# Reading a nanobody interface with ParE, mutation by mutation

A proline sits at the start of a helix in the ParE toxin from Cytophagales, presenting its compact, nonpolar ring to a nanobody. ParE is the toxin of the type II toxin-antitoxin system parDE, and it is our target. All structures and binding outcomes here come from computation, and none is measured.

Target sequence: MDFNFELRYNPHIYLDIQKAVDFYTEETKSDQLGRRFIQHVEITLSKLNQAALNYQVRFDDVRMIPVPSFPFLVHYRVSEETNTVFVEAIFHVRENPETWQTRLKK

Starting nanobody (VHH), 118 residues: QVQLQESGGGLVQAGGSLRLSCAASGTILSSYVNGWYRQAPGKERELVAGINTDGGTTYADSVKSRFTISRDNAKNTVYLQMNSLKPEDTAVYYCAAFRIRGKLTEYWGQGTQVTVSS

Predicted structure:
Amino acid sequence: MDFNFELRYNPHIYLDIQKAVDFYTEETKSDQLGRRFIQHVEITLSKLNQAALNYQVRFDDVRMIPVPSFPFLVHYRVSEETNTVFVEAIFHVRENPETWQTRLKK
Amino acid sequence: QVQLQESGGGLVQAGGSLRLSCAASGTILSSYVNGWYRQAPGKERELVAGINTDGGTTYADSVKSRFTISRDNAKNTVYLQMNSLKPEDTAVYYCAAFRIRGKLTEYWGQGTQVTVSS
């Protein structure tokens, strides 16, 4: 299998994941949905090795890929020069555009 | 068994400096994204600084130019040099290491208190 891109992760991404997991744990009083969320994020990130250019640029140079079965988008950038995907954030689809645009603006 | 142990916290006057250390055992920090995060009372935990596997660094806007993250691979230790400290920097500081290789793996230290008096 040919991999086109190496993944690098903004260190803030881990807080994004934890926030969603905490929300699901509190809503359901169980760890089960949070663990499923993590698994679906992992699947989504594994697709970016080859599929990173399949999603259109939406804001600045940021692209978005949905997390299956969950109302979240992974926000990422691509450097074709260095063959790298920079995973920047995971936001709920209803997150205020001003909030995520401000965090991702460069 | 993986352990992250923070040290170097304490009480310091505004304008002062501290150096935090995070020593790891049971794993190699350079194969992870390493970071310092902080949480003040009544606030959410926030990213302070991170260092990627390739050595690239990220800083919160509130600490840029004042804080420096570094990693000593021979000592398996990540540092946070904190200069020009402000009362707003008062928090518990956590070291963490994260990796996603098909699965998310994360380790957190227990935290070290930094208190900046005015």

Residues are numbered sequentially along each chain, without an antibody numbering scheme. The proline is target P11. Near it, the target offers R8 and Y9 on a strand and H12, Y14, L15 and I17 on the helix, while I38, E42 and L45 form another helical stretch of the site.

Binder V33, L47 and T58 pack around the proline, and framework Y37 hydrogen-bonds to its backbone. The binder's CDR2 loop meets the strand, and its CDR3 loop runs from target Y14 to E42 and L45.

Each trial mutates the working design, the best binder predicted so far. Mutations carry forward only if the variant improves on it.

## Trial 1: V33F

The first mutation is V33F, and the resulting binder is predicted to be far looser than the working design. Binder V33, in CDR1, packs against target P11. With phenylalanine there, the complex has no reliable pose, so the new contacts cannot be read. Both side chains are hydrophobic, which suggests that the difficulty is size: the space beside the proline may not hold an aromatic ring.

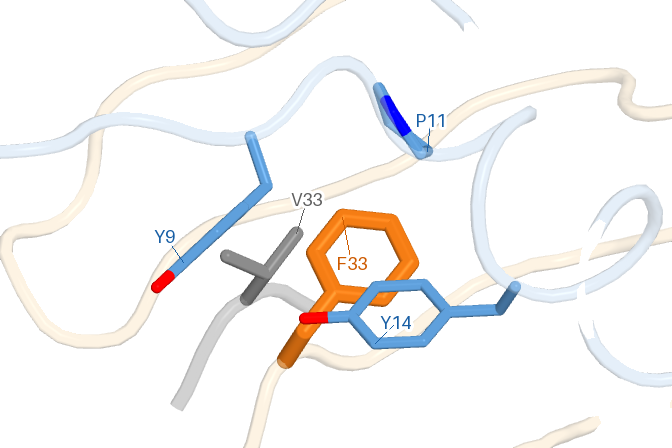
V33F near target Y9, P11 and Y14, with the old side chain in gray, the new one in orange and target residues in blue. Throughout, dashed lines are the polar contacts of just the one model drawn; the text goes by what most predictions agree on, which may be fewer bonds.

## Trial 2: G102F

Versus the working design, the G102F variant is predicted to be the weaker binder. Binder G102, in CDR3, only grazes target E42, and phenylalanine does no more. Elsewhere, framework R45 loses its packing on target L15. Glycine permits backbone shapes that other residues resist, so the ring may constrain the loop while adding no useful contact.

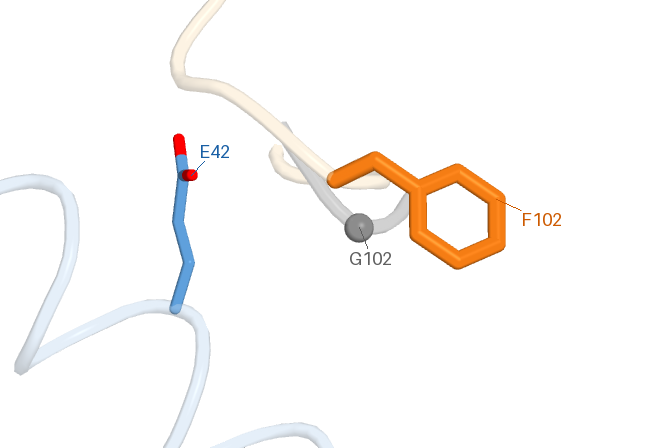
G102F beside target E42.

## Trial 3: F98M and I100K

As far as predicted binding goes, F98M with I100K is strongly detrimental. In the working design's CDR3, F98 packs on target Y14, and I100 lies against target Y9, Y14 and L45. The variant cannot be placed with confidence. Methionine gives up a flat ring, and lysine brings a charge to a largely nonpolar patch. Either could be costly, and this pair does not separate them.

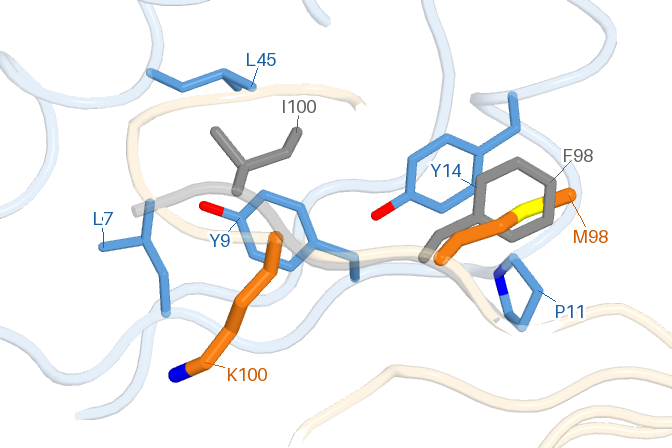
F98M and I100K with target L7, Y9, P11, Y14 and L45.

## Trial 4: N52Q and R99Y

In this model, N52Q with R99Y appears to leave the binder much worse at binding the target. Binder N52, in CDR2, hydrogen-bonds to the backbone of target Y9, and the longer glutamine keeps that bond. At CDR3 position 99, arginine and tyrosine both merely brush target Y14. The contacts do not explain so large a drop.

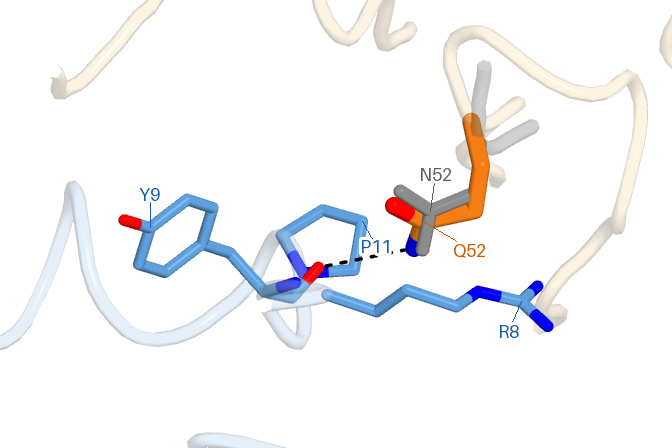
N52Q near target R8, Y9 and P11.

## Trial 5: D54Y and L104Y

Together, D54Y and L104Y leave the binder's predicted hold on the target far looser. Binder D54, in CDR2, forms a salt bridge with target R8. Tyrosine still packs on R8, and it packs on and hydrogen-bonds to target E6, but the charge pairing is gone. In CDR3, Y104 repeats the leucine's contacts: packing on target Y14, I17 and I38, and a backbone hydrogen bond to E42.

Elsewhere, binder R101 gains a hydrogen bond to target N49, while binder N52 loses its bond to target Y9 and binder T58 leaves target P11. The losses around CDR2 may outweigh the gains, though neither mutation is tested alone here.

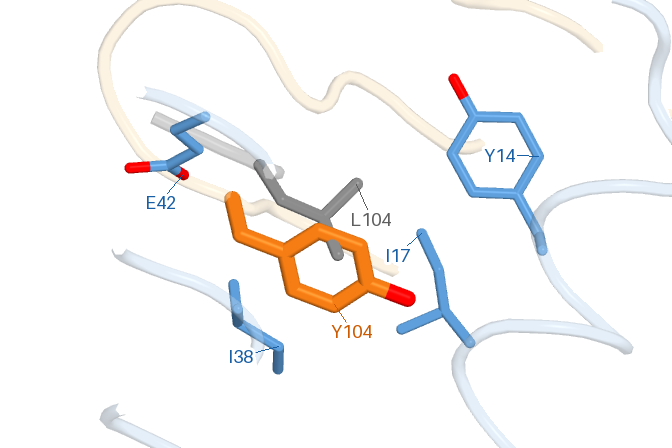
L104Y among target Y14, I17, I38 and E42.

## Trial 6: F98E

The modelled interaction of the F98E variant loses a great deal of strength against the working design. Binder F98 rests its ring on target Y14, whereas the glutamate variant yields no trustworthy pose. A carboxylate is costly to take out of water and supplies little nonpolar surface, so it probably makes a poor substitute here.

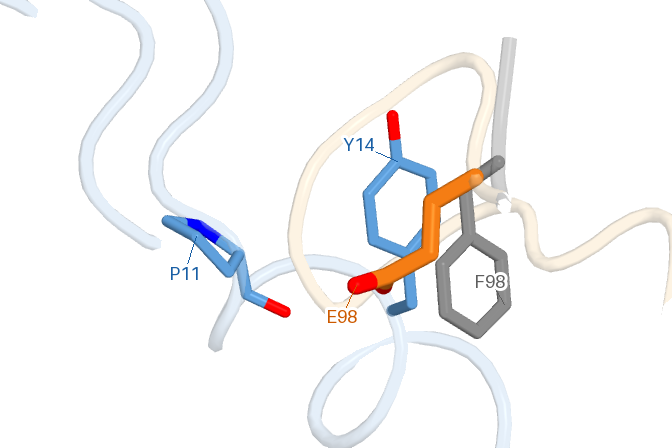
F98E, with the variant laid onto the earlier design's pose, near target P11 and Y14.

## Trial 7: N52P

Next comes N52P, and the resulting binder is expected to be looser than the working design. Proline cannot donate the hydrogen bond that binder N52 makes to the backbone of target Y9, and it hardly reaches that residue. Binder T58 also loses its packing on target P11. The likely trouble is that these contacts go with nothing to replace them.

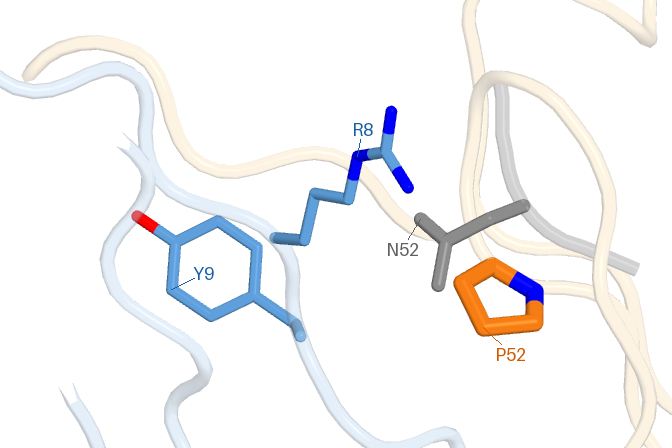
N52P beside target R8 and Y9.

## Trial 8: F98Y and L104F

Versus the working design, the variant with F98Y and L104F is predicted to be much the weaker binder. Binder F98 and L104 both pack on target Y14, and the leucine also reaches target I17 and I38. With both enlarged, no dependable pose emerges. Crowding around their shared partner is plausible, but the share of each mutation is unknown.

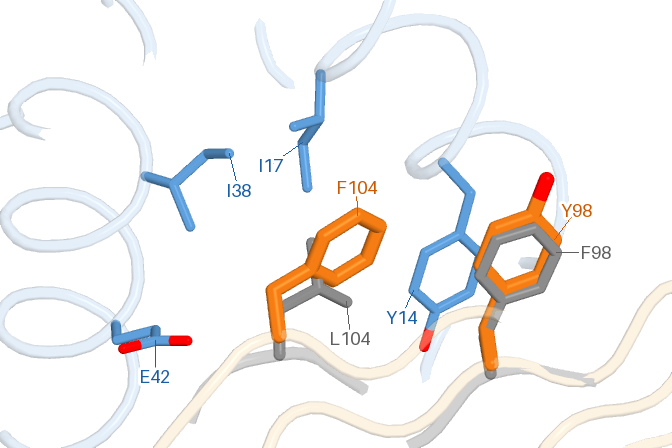
F98Y and L104F with target Y14, I17, I38 and E42.

## Trial 9: R99H and G102F

For computed binding to the target, R99H with G102F is detrimental. Binder R99 has only a glancing contact with target Y14, and histidine makes no lasting contact at all. F102 again just skims target E42. G102F alone also lowers predicted binding, so the histidine evidently does not rescue it.

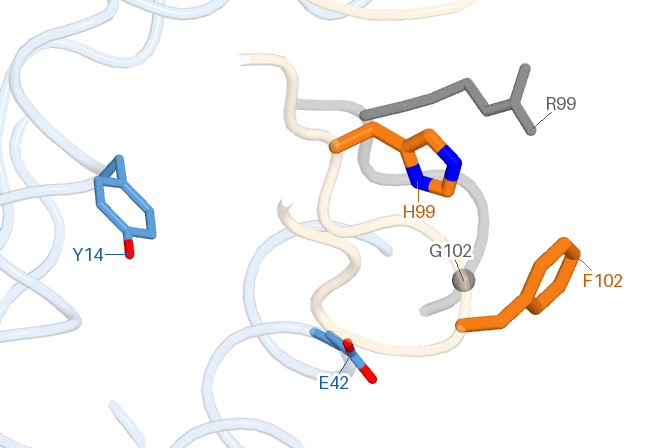
R99H and G102F near target Y14 and E42.

## Trial 10: N52L and L104F

In this model, N52L with L104F appears to make the binder far worse at binding the target. Leucine cannot make binder N52's side-chain hydrogen bond to target Y9, and phenylalanine adds bulk where binder L104 fits against target Y14, I17 and I38. The pose is too uncertain to show new contacts. L104F also appears in trial 8, which makes it a suspect, but it has a partner mutation both times.

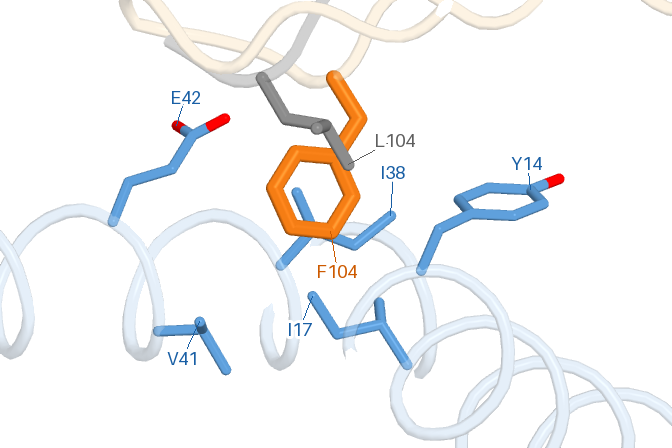
L104F with target Y14, I17, I38, V41 and E42.

## Trial 11: F98V

F98V leaves the predicted grip on the target much looser than that of the working design. Valine at binder position 98 still packs on target Y14, as phenylalanine does, but it has far less surface to offer. Hydrophobic character alone seems insufficient, and the reach and flat face of the ring probably matter.

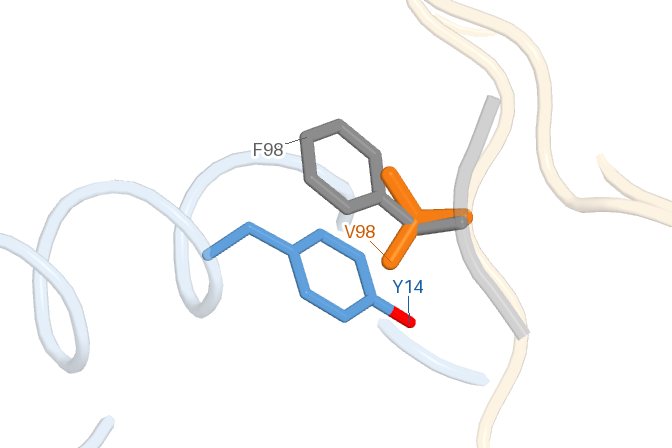
F98V against target Y14.

## Trial 12: V33T and E106D

The predicted interaction of the variant with V33T and E106D gains strength over the working design. Threonine is about the size of valine and keeps binder position 33 packed on target P11, while adding a hydroxyl. In CDR3, E106 only brushes target Q18, whereas the shorter D106 packs on target Y14 and hydrogen-bonds to it.

In CDR2, binder N52 now packs on target R8, and T53 hydrogen-bonds to the same arginine. Binder R45 leaves target L15, as in trial 2, so that contact appears dispensable. The new polar contacts plausibly explain the gain, although the credit cannot be divided between the mutations. Both carry forward into the new working design.

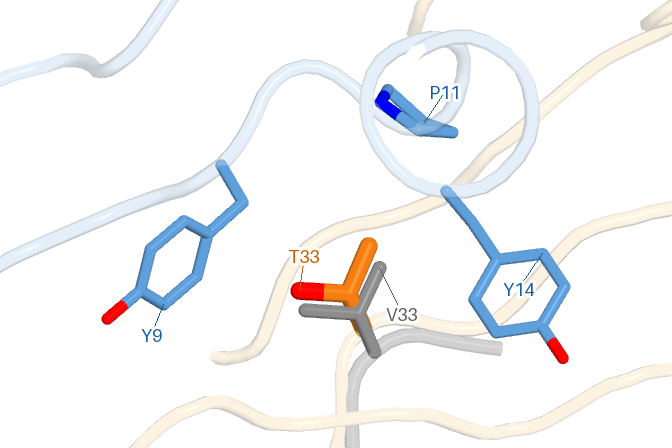
V33T near target Y9, P11 and Y14.

## Trial 13: N52F

With N52F, the resulting binder is predicted to be far looser than the updated working design. Binder N52 packs on target R8 and hydrogen-bonds to the backbone of Y9. Phenylalanine trades that bond for packing across target R8, Y9 and P11, and neighboring binder T53 loses its bond to R8. The ring touches more of the target, but its bulk may unsettle CDR2.

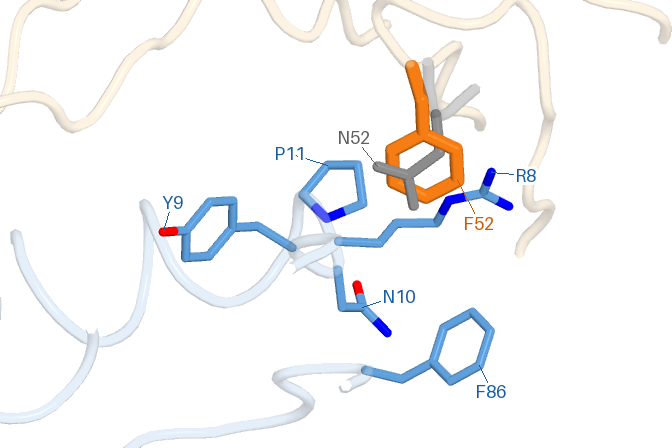
N52F among target R8, Y9, N10, P11 and F86.

## Trial 14: T53I

Versus the working design, the T53I variant is expected to be the weaker binder. Binder T53 hydrogen-bonds to target R8, while isoleucine makes no persistent contact with the target. Both residues branch at the beta carbon, so the missing hydroxyl is the simplest explanation.

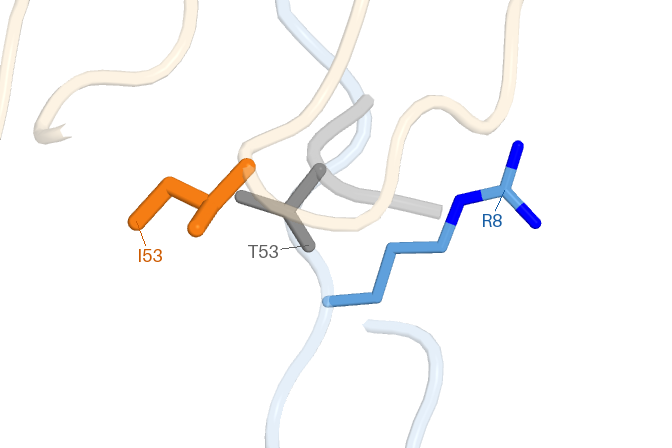
T53I beside target R8.

## Trial 15: F98K

Where modelled binding is concerned, F98K is highly detrimental. In the current working design, binder F98 nestles among target Y9, P11, I13 and Y14. The lysine variant has no well-defined pose. Taken with F98E, this suggests that the largely nonpolar patch suits neither sign of charge.

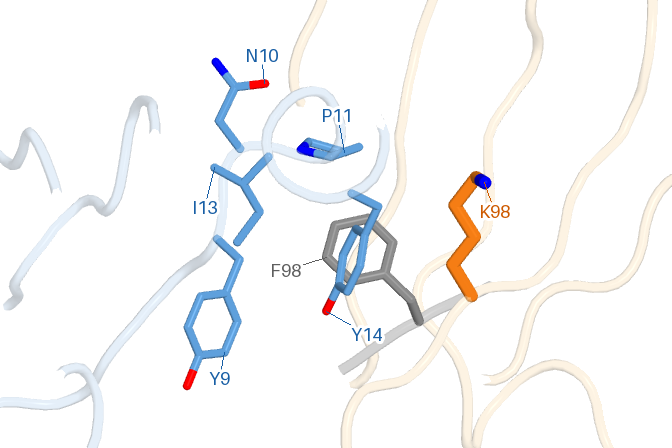
F98K with target Y9, N10, P11, I13 and Y14.

## Trial 16: F98Y

In this model, F98Y on its own appears to leave the binder worse at binding the target. Tyrosine retains the packing on target Y9, P11 and Y14 and adds a hydrogen bond to the backbone of target N10, but it loses the contact with target I13. The ring may have to shift to accommodate its hydroxyl. A new hydrogen bond need not repay the cost of burying a polar group.

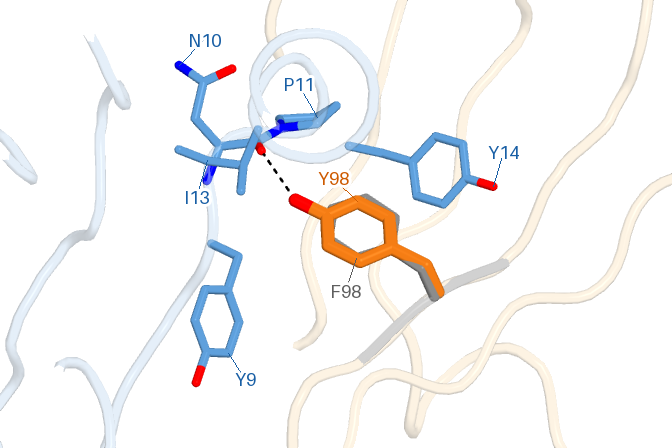
F98Y with target Y9, N10, P11, I13 and Y14.

## Trial 17: L104Y

L104Y alone leaves the computed hold on the target looser. Binder L104 now packs on target Y14 and I38, with a backbone hydrogen bond to E42. Tyrosine keeps all of these and also reaches target I17. However, binder N52 and T53 lose their contacts with target R8, and binder F98 comes off target P11. The larger side chain may shift the whole nanobody, gaining locally at the expense of the rest of the interface.

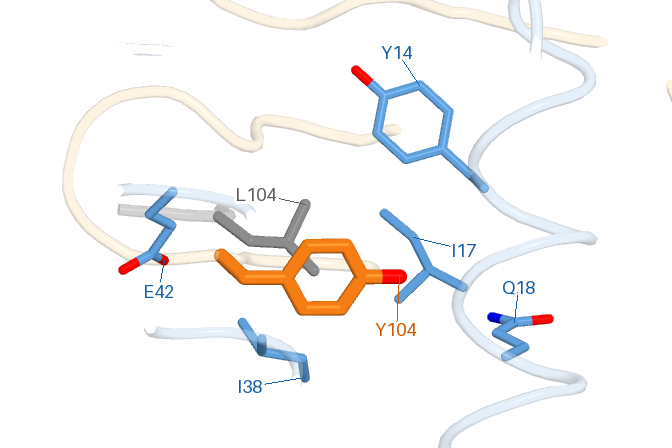
L104Y among target Y14, I17, Q18, I38 and E42.

## Trial 18: N52I

The N52I variant's modelled interaction gains strength over the working design. Isoleucine gives up the asparagine's hydrogen bond to the backbone of target Y9, but it keeps the packing on R8 and extends it to target P11 and F86. Meanwhile, binder T33 forms its own hydrogen bond to the Y9 backbone.

The bonding role thus passes to another residue, which probably frees position 52 for nonpolar packing. Shape seems to matter too, since phenylalanine fares badly in the same background. The earlier leucine variant lacks T33 and also carries L104F, so it is not a fair comparison. N52I joins the working design.

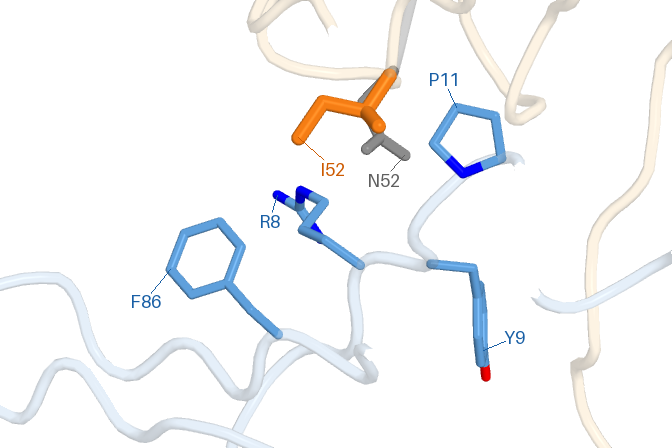
N52I with target R8, Y9, P11 and F86.

## Trial 19: I100W

The mutation evaluated is I100W, and the resulting binder is predicted to be far looser than the working design. Binder I100 packs on target Y9, E42 and L45, and its backbone hydrogen-bonds to Y9. Tryptophan keeps only the packing on Y9 and L45. Binder I52 also loses target P11, and binder L104 loses target I38. The large indole probably props the surfaces apart, and I100 stays.

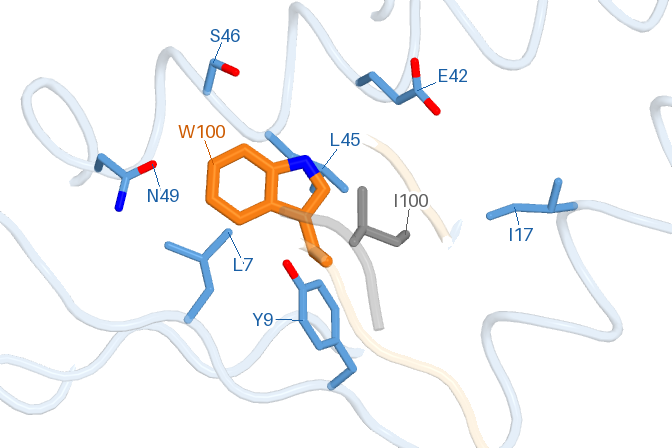
I100W with target L7, Y9, I17, E42, L45, S46 and N49.

## The final design

The best design overall carries V33T, N52I and E106D. It is predicted to bind far better than the starting nanobody, and its interface is modelled with confidence.

Final sequence: QVQLQESGGGLVQAGGSLRLSCAASGTILSSYTNGWYRQAPGKERELVAGIITDGGTTYADSVKSRFTISRDNAKNTVYLQMNSLKPEDTAVYYCAAFRIRGKLTDYWGQGTQVTVSS

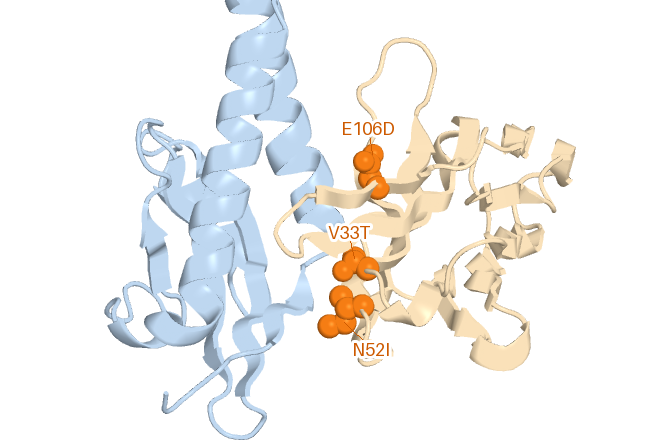
The whole final complex, with the target in pale blue, the binder in pale orange and the side chains that differ from the start as orange spheres.

## What this target wants from a binder

The predictions favor a close, mostly nonpolar fit around target P11 and Y14. Binder T33, L47, I52, T58 and F98 surround the proline, and Y37 bonds to its backbone. Position 98 does best with phenylalanine, ahead of smaller, charged or hydroxylated replacements. Aliphatic I100 and L104 extend the packing to target L45 and I38, while K103 rests against target E42.

The favored design also has well-placed polar partners. The small hydroxyl side chain of binder T33 bonds to the backbone of target Y9, complementing the compact hydrophobe at 52. Binder T53 bonds to target R8, and the short acid D106 and framework W108 both bond to and pack on target Y14.

The main thing to avoid, according to the predictions, is excess bulk. Each aromatic tried alone at binder positions 33, 52, 100, 102 and 104 lowers computed binding. Charge at 98 and loss of the hydroxyl at 53 are also disfavored. A new contact is worth judging by what happens across the whole interface, because several variants gain one locally while losing others farther away.